Interviewer: The target is CRISPR-associated protein Cse2, from unclassified Lentisphaerota: MSTPHLHDRAVAFMAFLQRYAADRGALANLRGALSDARRHRAWPLLGGFPGAIGNPAFETVAALWAGDPAGDRPNAGNLGDTLHSLAKENKSFEGRVKRLLTCDRDEIAERVAPLVRAARAKGVKVNYARLLSDLLWWNDRVQVEWAKAFWGVGEPADAIALGMLDPPVADSADPASASPAKEAHA

The starting nanobody, numbered sequentially, is: QVQLQESGGGLVQAGGSLRLSCAASGRTSSIKDLGWFRQAPGKEREFVAAISGDGLLTYDADSVKGRFAISRDNAKNTVYLQMNSLKPEDTAVYYCAAGLKLKNPDTVSAYDYWGQGTQVTVSS

Computed backbone of the complex, before any changes:
């Protein structure tokens, strides 16, 4: 779970980036942060926010946002919700999500970038502040939260059948189930 | 090489406060995260709080959120854990840890160097 301090910094960073939203040159330079060869082009623009330069989460989120500033939806759920919307169109996408959720903190920003670009290509909106806070503190709880958002709209049996959740002792709990009244209290 | 030395532990009544310190020496510029963990008898080490190497990002375990605050003094290479509203369940040996890579910061394996620990005992 992101703390109020961590989330507040993520929101502040997204607000900071708004200064560049209509500056095509700045946006092009920010997008460079997705490339080792061009990362340095983003650094002058990120320098106004302490701690952003050299941090993969800040750099990656800035670059992804710069590719589609209009695609930012601050009140959308976590990336698991975003990817669930995308997976409705292509069920083979599920395997990519399973692999993503096994990444360590030093891998996750790089690995999430292609999925965010895929969401953008399909017009699916992204909560970039939530994405940033989750990447800055990537941990087991965040992984579970993304899994619940991605699979948690179905019955508990669906998630157990997919191997994403162990069966509960007395009840079944299913990350694909979004019906707490049925199975939520295991 | 990084060396860590905790201090500030002791006995305190429930509801009281205590401030732990962790002095870092050696190649401290390579540190990506500094963290506090605790270990009660018979239990595994539990994450408490972490701070980024530049001091700008902090992370707290839910069990201590709102009661503990991690901070850093870069000039002295010292990390602090301010512990307020202490409870008997906070009784443990507290360890300072330093990680050189951006690993999951609430995971013991993310940290490469550890201090010897300082005992905190909270009486009811």
């Amino acid at each position: 779970m992101s703390t109020p301090h961590l989330h507040d910094r993520a929101v502040a960073f997204m607000a900071f980036l708004q200064r560049y939203a209509a500056d095509r040159g700045a946006l092009a330079n920010l997008r460079g942060a997705l490339s080792d060869a061009r990362r340095h082009r983003a650094w002058p623009l990120l320098g106004g926010f302490p701690g952003a330069i050299g941090n993969p989460a800040f750099e990656t989120v800035a670059a992804l946002w710069a590719g589609d500033p209009a695609g930012d939806r601050p009140n959308a759920g976590n990336l698991g919700d975003t990817l669930h919307s995308l997976a409705k169109e292509n069920k083979s996408f599920e395997g990519r999500v399973k692999r993503l959720l096994t990444c360590d903190r030093d891998e996750i920003a790089e690995r999430v970038a292609p999925l965010v670009r895929a969401a953008r290509a399909k017009g699916v909106k992204v909560n970039y502040a939530r994405l940033l806070s989750d990447l800055l503190w990537w941990n087991d709880r965040v992984q579970v939260e993304w899994a619940k958002a991605f699979w948690g709209v179905g019955e508990p049996a669906d998630a157990i059948a997919l191997g994403m959740l162990d069966p509960p002792v007395a009840d079944s709990a299913d990350p694909a189930s979004a019906s707490p009244a049925k199975e939520a209290h295991a | 090489q990084v060396q860590l030395q905790e201090s500030g532990g002791g006995l305190v009544q429930a509801g009281g406060s205590l401030r732990l310190s962790c002095a870092a020496s050696g190649r401290t510029s390579s540190i990506k995260d500094l963290g506090w963990f605790r270990q009660a008898p018979g239990k595994e080490r539990e994450f408490v709080a972490a701070i980024s190497g530049d001091g700008l990002l902090t992370y707290d375990a839910d069990s201590v959120k709102g009661r503990f605050a991690i901070s850093r003094d870069n000039a002295k290479n010292t990390v602090y854990l301010q512990m307020n509203s202490l409870k008997p369940e906070d009784t443990a040996v507290y360890y300072c840890a330093a990680g050189l890579k951006l690993k999951n910061p609430d995971t013991v394996s993310a940290y490469d160097y550890w201090g010897q620990g300082t005992q905190v005992t909270v009486s009811s």

Designer: Every structure and outcome here is a computer prediction, with nothing measured in a lab.

Interviewer: Does L56N+L102H cost us anything in binding?

Designer: Yes, predicted binding drops, so the starting design remains the incumbent. Its CDR2 Leu56 rests on target Pro50, while CDR3 Leu102 meets target Pro56 and makes a backbone hydrogen bond with target Asp106. The variant has no reliable pose. Polar replacements may suit those prolines poorly, though neither edit is isolated.

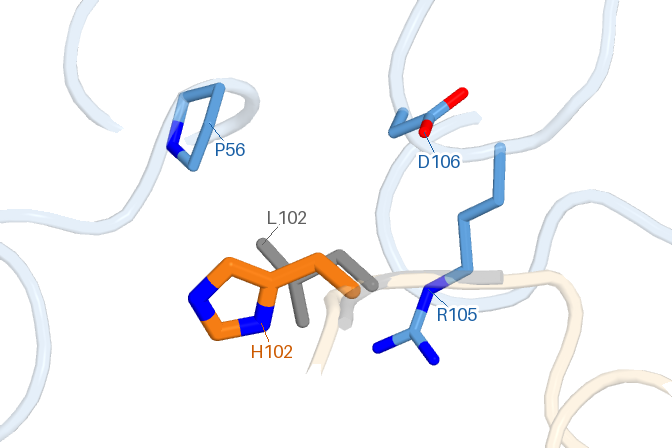
L102H overlaid on the earlier pose near target Pro56, Arg105 and Asp106, with old side chains gray, new ones orange and target residues blue. Only one of the repeated predictions is pictured each time, with dashes for its possible hydrogen bonds; only those that persist from model to model count as bonds in the text.

Interviewer: Does K103E sacrifice binding strength?

Designer: Yes, predicted strength falls. CDR3 Lys103 forms salt bridges with target Asp104 and Asp106, and its backbone bonds to target Arg105. Glutamate gives no dependable pose, probably because those aspartates repel it.

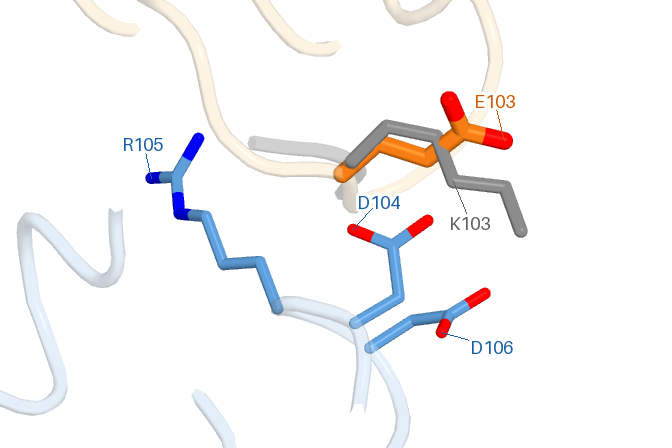
K103E overlaid on the earlier pose near target Asp104, Arg105 and Asp106.

Interviewer: Would Y59W+L102F be a stronger or weaker candidate?

Designer: Much stronger, the prediction suggests, and it becomes the incumbent. In CDR2, Tyr59 touches target Leu6 and Trp137 and hydrogen-bonds to target Arg105. Tryptophan keeps only Trp137, adding a bond to the target's Leu136 backbone. Phe102 loses leucine's backbone bond but spreads across target Gly54, Asn55 and Pro56. Binder Asp106 also gains a hydrogen bond to target Trp137.

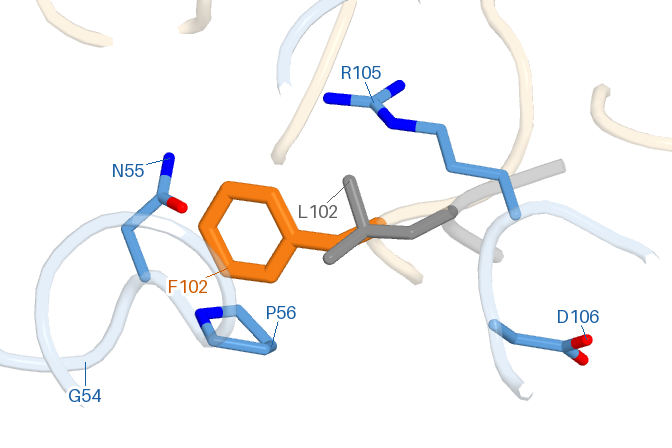
L102F beside target Gly54, Asn55, Pro56, Arg105 and Asp106.

Interviewer: Tag W59Y as better, worse or a tie.

Designer: Better, as modelled, and we keep it. Tyrosine trades the Leu136 bond for its former contacts with target Leu6 and Arg105. Only Phe102 now differs from the start, so it earns the credit, plausibly because its ring covers more surface.

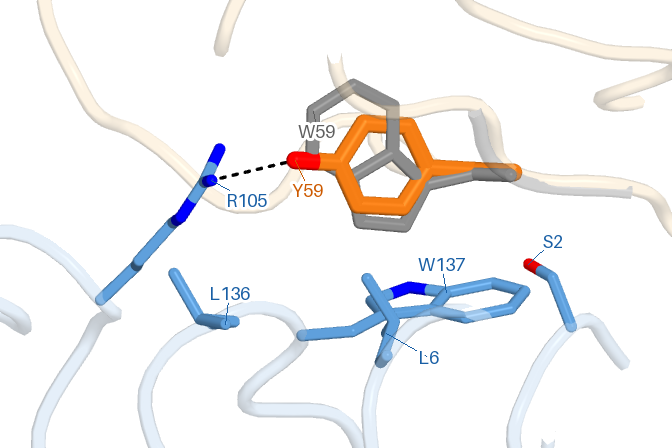
W59Y among target Ser2, Leu6, Arg105, Leu136 and Trp137.

Interviewer: Is L56Y+L57Y a downgrade from the incumbent?

Designer: Yes, a large predicted downgrade. Binder Leu56 lies against target Arg9 and Pro50, its backbone bonding to target His5, while neighboring Leu57 meets target Leu6 and Arg9. No convincing pose emerges with the tyrosines, which together may crowd this patch.

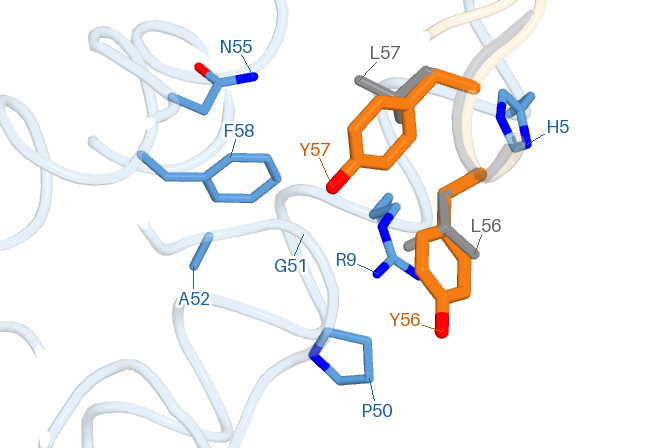
L56Y+L57Y overlaid on the earlier pose near target His5, Arg9, Pro50 and Gly51.

Interviewer: Will the target be bound less tightly after L57G+F102I?

Designer: Yes, less tightly in the prediction, and in a different pose. Gly57 has no side chain to reach target Leu6 and Arg9, and only grazes target Leu136 and Trp137. Ile102 leaves the target's Gly54–Pro56 patch for Trp137, with backbone bonds to Arg105 and Trp137. Either loss of packing could be responsible.

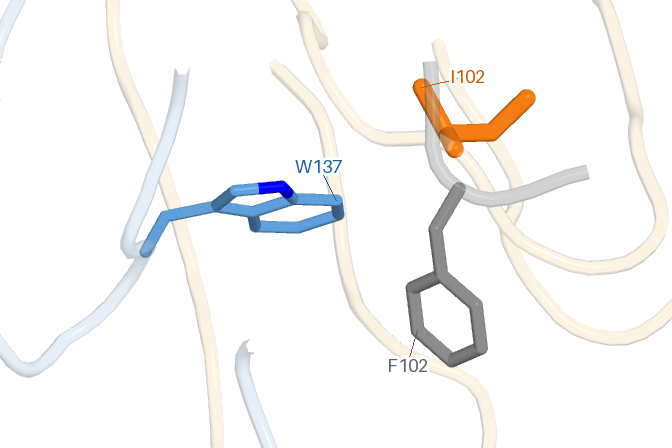
F102I near target Trp137, with the old binder overlaid on the new pose.

Interviewer: Does Y59R+F102G cost us any binding?

Designer: Yes, a great deal of predicted binding, and no trustworthy pose remains. The edits remove both the ring against target Leu6 and Trp137 and the ring over target Pro56. The new arginine might also repel target Arg105.

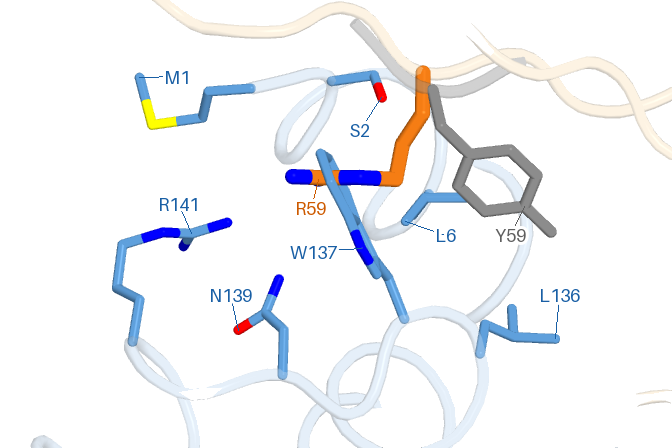
Y59R overlaid on the earlier pose near target Leu6, Leu136, Trp137 and Arg141.

Interviewer: Does D33S+D106I sacrifice strength?

Designer: Yes, predicted strength falls sharply, leaving the pose uncertain. CDR1 Asp33 forms a salt bridge with target Arg105, and CDR3 Asp106 touches and hydrogen-bonds to target Trp137. Serine lacks the charge and isoleucine's side chain cannot hydrogen-bond, so either could matter.

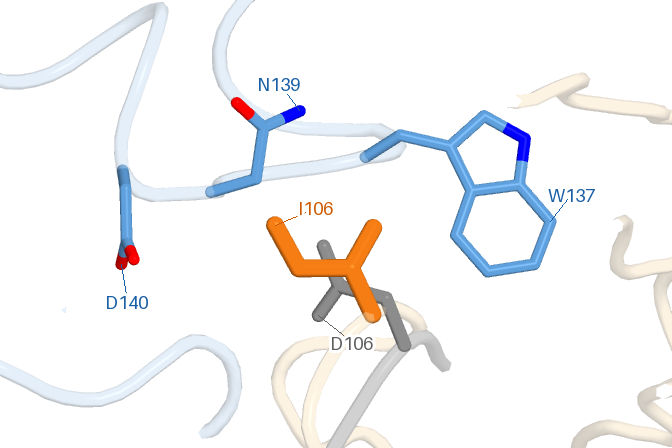
D106I near target Trp137, Asn139 and Asp140.

Interviewer: Would F102W+K103T be stronger or weaker?

Designer: Weaker, going by the prediction. Trp102 keeps target Asn55 and Pro56 and extends to Arg105 and Asp106, but loses Gly54 and the backbone bond that Phe102 makes in the incumbent. Thr103 retains its backbone bond to target Arg105 but gives up both salt bridges, the likelier cause.

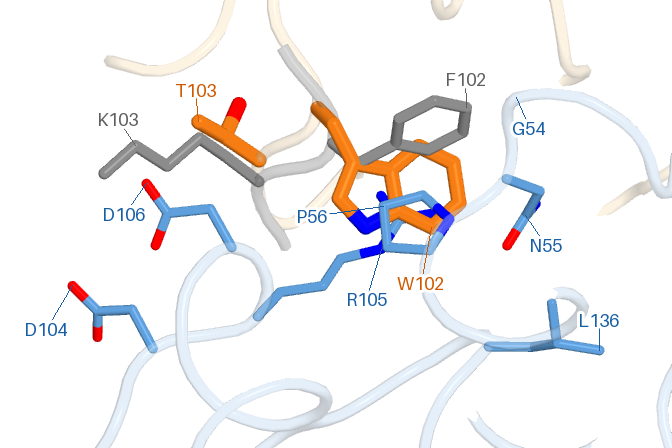
F102W+K103T beside target Asn55, Pro56, Asp104, Arg105 and Asp106.

Interviewer: How would you tag K103Q: better, worse or a tie?

Designer: Far worse, as computed, with no settled pose. Glutamine is polar but neutral, so it cannot replace lysine's salt bridges to target Asp104 and Asp106. Merely avoiding a negative charge seems insufficient.

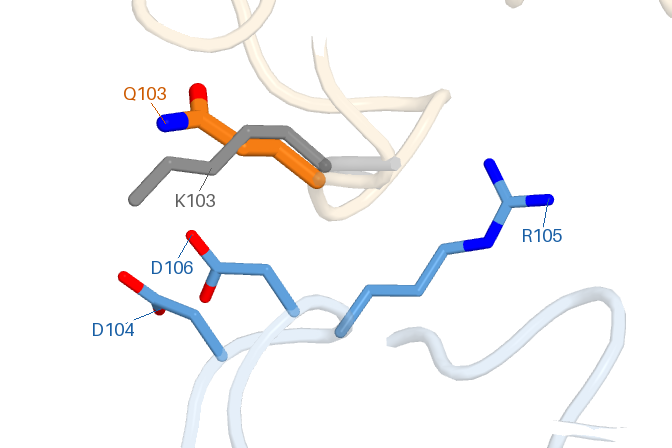
K103Q near target Asp104, Arg105 and Asp106.

Interviewer: Should we consider L56F+F102W a downgrade?

Designer: No, a predicted upgrade, and the new incumbent. Phe56 gives up target His5 and Arg9 and lies on the loop at target Pro50 and Gly51. Trp102 spans target Asn55, Pro56, Arg105 and Asp106, this time keeping the backbone bond. Binder Asn104 swaps its packing from target Arg105 to Asn139. Broad rings may suit these surfaces, though I cannot divide the credit.

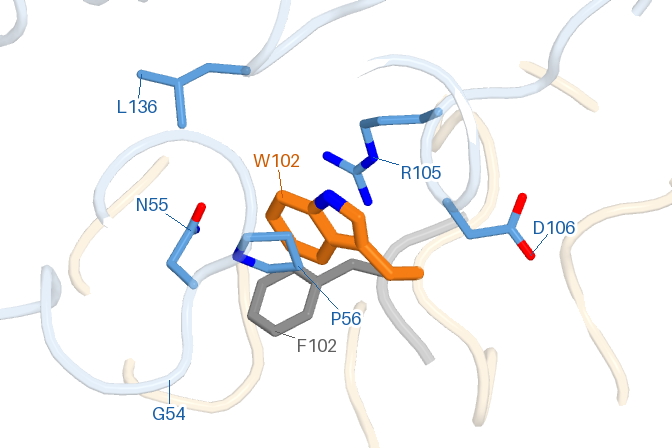
F102W beside target Asn55, Pro56, Arg105 and Asp106.

Interviewer: Will binding be less tight after P105W+A110G?

Designer: Yes, it is expected to loosen. CDR3 Pro105 sits against target Arg105 and Trp137. Tryptophan keeps both, reaches target Asn139 and bonds to the target backbone at Trp137 and Trp138. But the pose shifts: despite new contacts elsewhere, framework Phe47 loses target Trp137, and Tyr59 loses target Leu6. The bulk may displace the binder. Binder position 110 makes no steady contact either way.

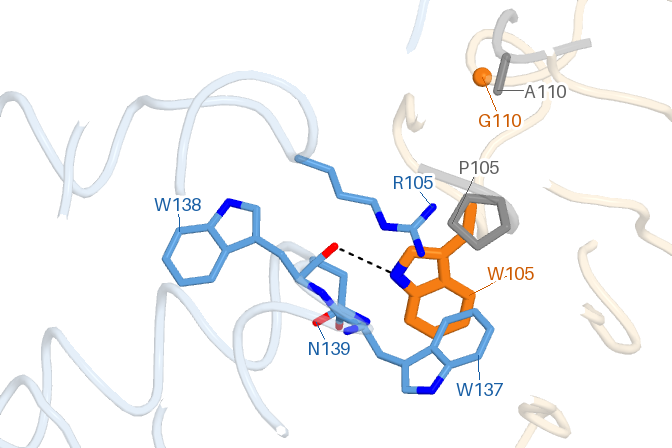
P105W+A110G with target Arg105, Trp137, Trp138 and Asn139.

Interviewer: Does D33S+K103T cost us anything?

Designer: Yes, predicted binding drops steeply, and no reliable pose appears. This step removes Asp33's salt bridge to target Arg105 and Lys103's to target Asp106, which probably anchor the binder together.

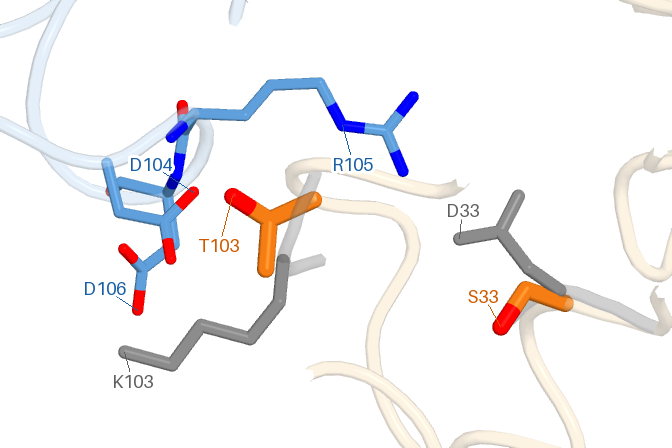
D33S+K103T overlaid on the earlier pose near target Asp104, Arg105 and Asp106.

Interviewer: Does D54E+K103Q sacrifice strength?

Designer: Yes, much of the predicted strength. CDR2 Asp54 only brushes target Gly51, and the longer glutamate rests against it. Gln103, however, scarcely reaches target Asp106, and Trp102 loses its backbone bond there. Given K103Q's earlier result alone, I suspect the missing charge.

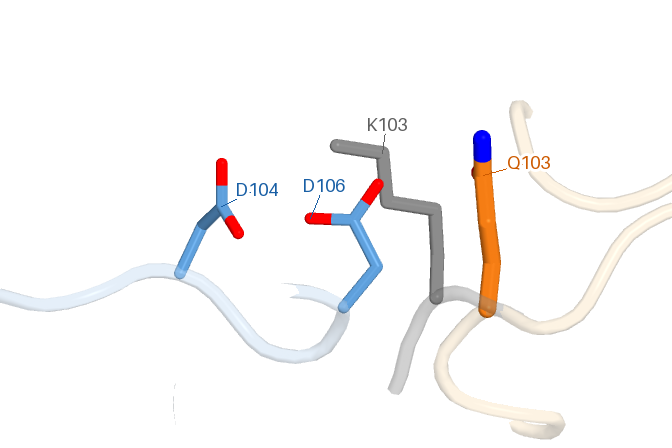
K103Q near target Asp104 and Asp106.

Interviewer: Would N104R+P105W be stronger or weaker?

Designer: Much weaker, the prediction indicates. CDR3 Arg104 keeps asparagine's contacts with target Asp104 and Asn139, trading a bond to the target's Trp138 backbone for a salt bridge with target Asp140. Trp105 again adds contacts along target Trp137 to Asn139, and again the pose shifts, pulling Phe47 off target Trp137 and Tyr59 off target Leu6. The new contacts apparently cannot compensate.

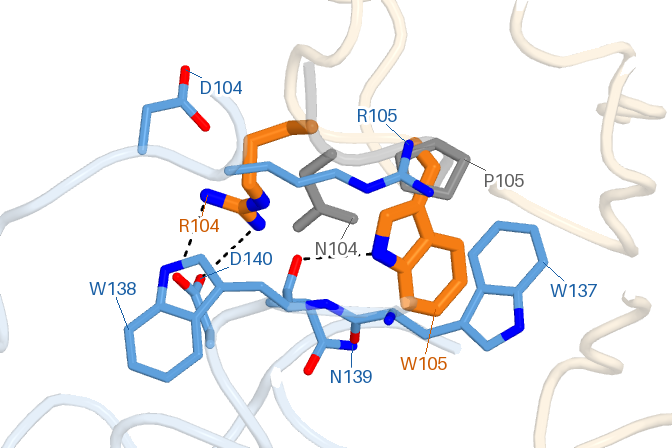
N104R+P105W among target Asp104, Arg105, Trp137, Trp138, Asn139 and Asp140.

Interviewer: Which design comes out best?

Designer: The incumbent, carrying L56F+L102W relative to the start. It is predicted to bind far better, with a confidently modelled interface: QVQLQESGGGLVQAGGSLRLSCAASGRTSSIKDLGWFRQAPGKEREFVAAISGDGFLTYDADSVKGRFAISRDNAKNTVYLQMNSLKPEDTAVYYCAAGLKWKNPDTVSAYDYWGQGTQVTVSS

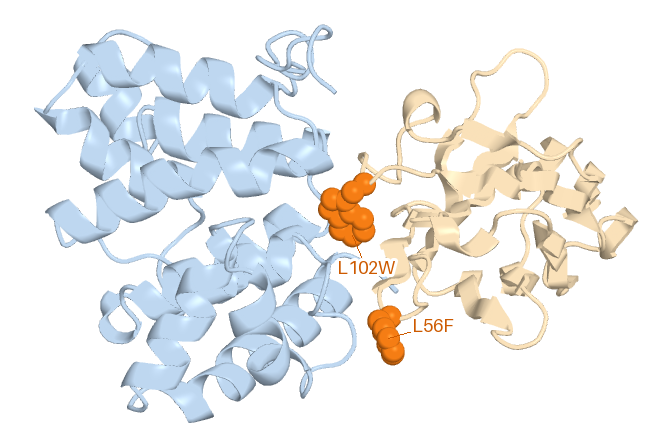
The final complex, with the target pale blue, the binder pale orange and the changed side chains as orange spheres.

Interviewer: What does this target want from a binder?

Designer: The predictions favor paired charges: binder Lys103 facing target Asp104 and Asp106, and binder Asp33 facing target Arg105, though Asp33 is never changed alone. They favor a large aromatic at binder position 102 over target Asn55 and Pro56, with the best design pairing tryptophan there with Phe56 on target Pro50 and Gly51. Around target Trp137, they support keeping the binder's Phe47, Tyr59, compact Pro105 and hydrogen-bonding Asp106.

They argue against neutralizing or reversing Lys103's charge, placing tyrosines at both 56 and 57, or stripping side chains from 57, 59 and 102 in the combinations tried. Both variants with tryptophan at binder position 105 also fare worse, suggesting that extra contacts help little when they disturb the existing fit.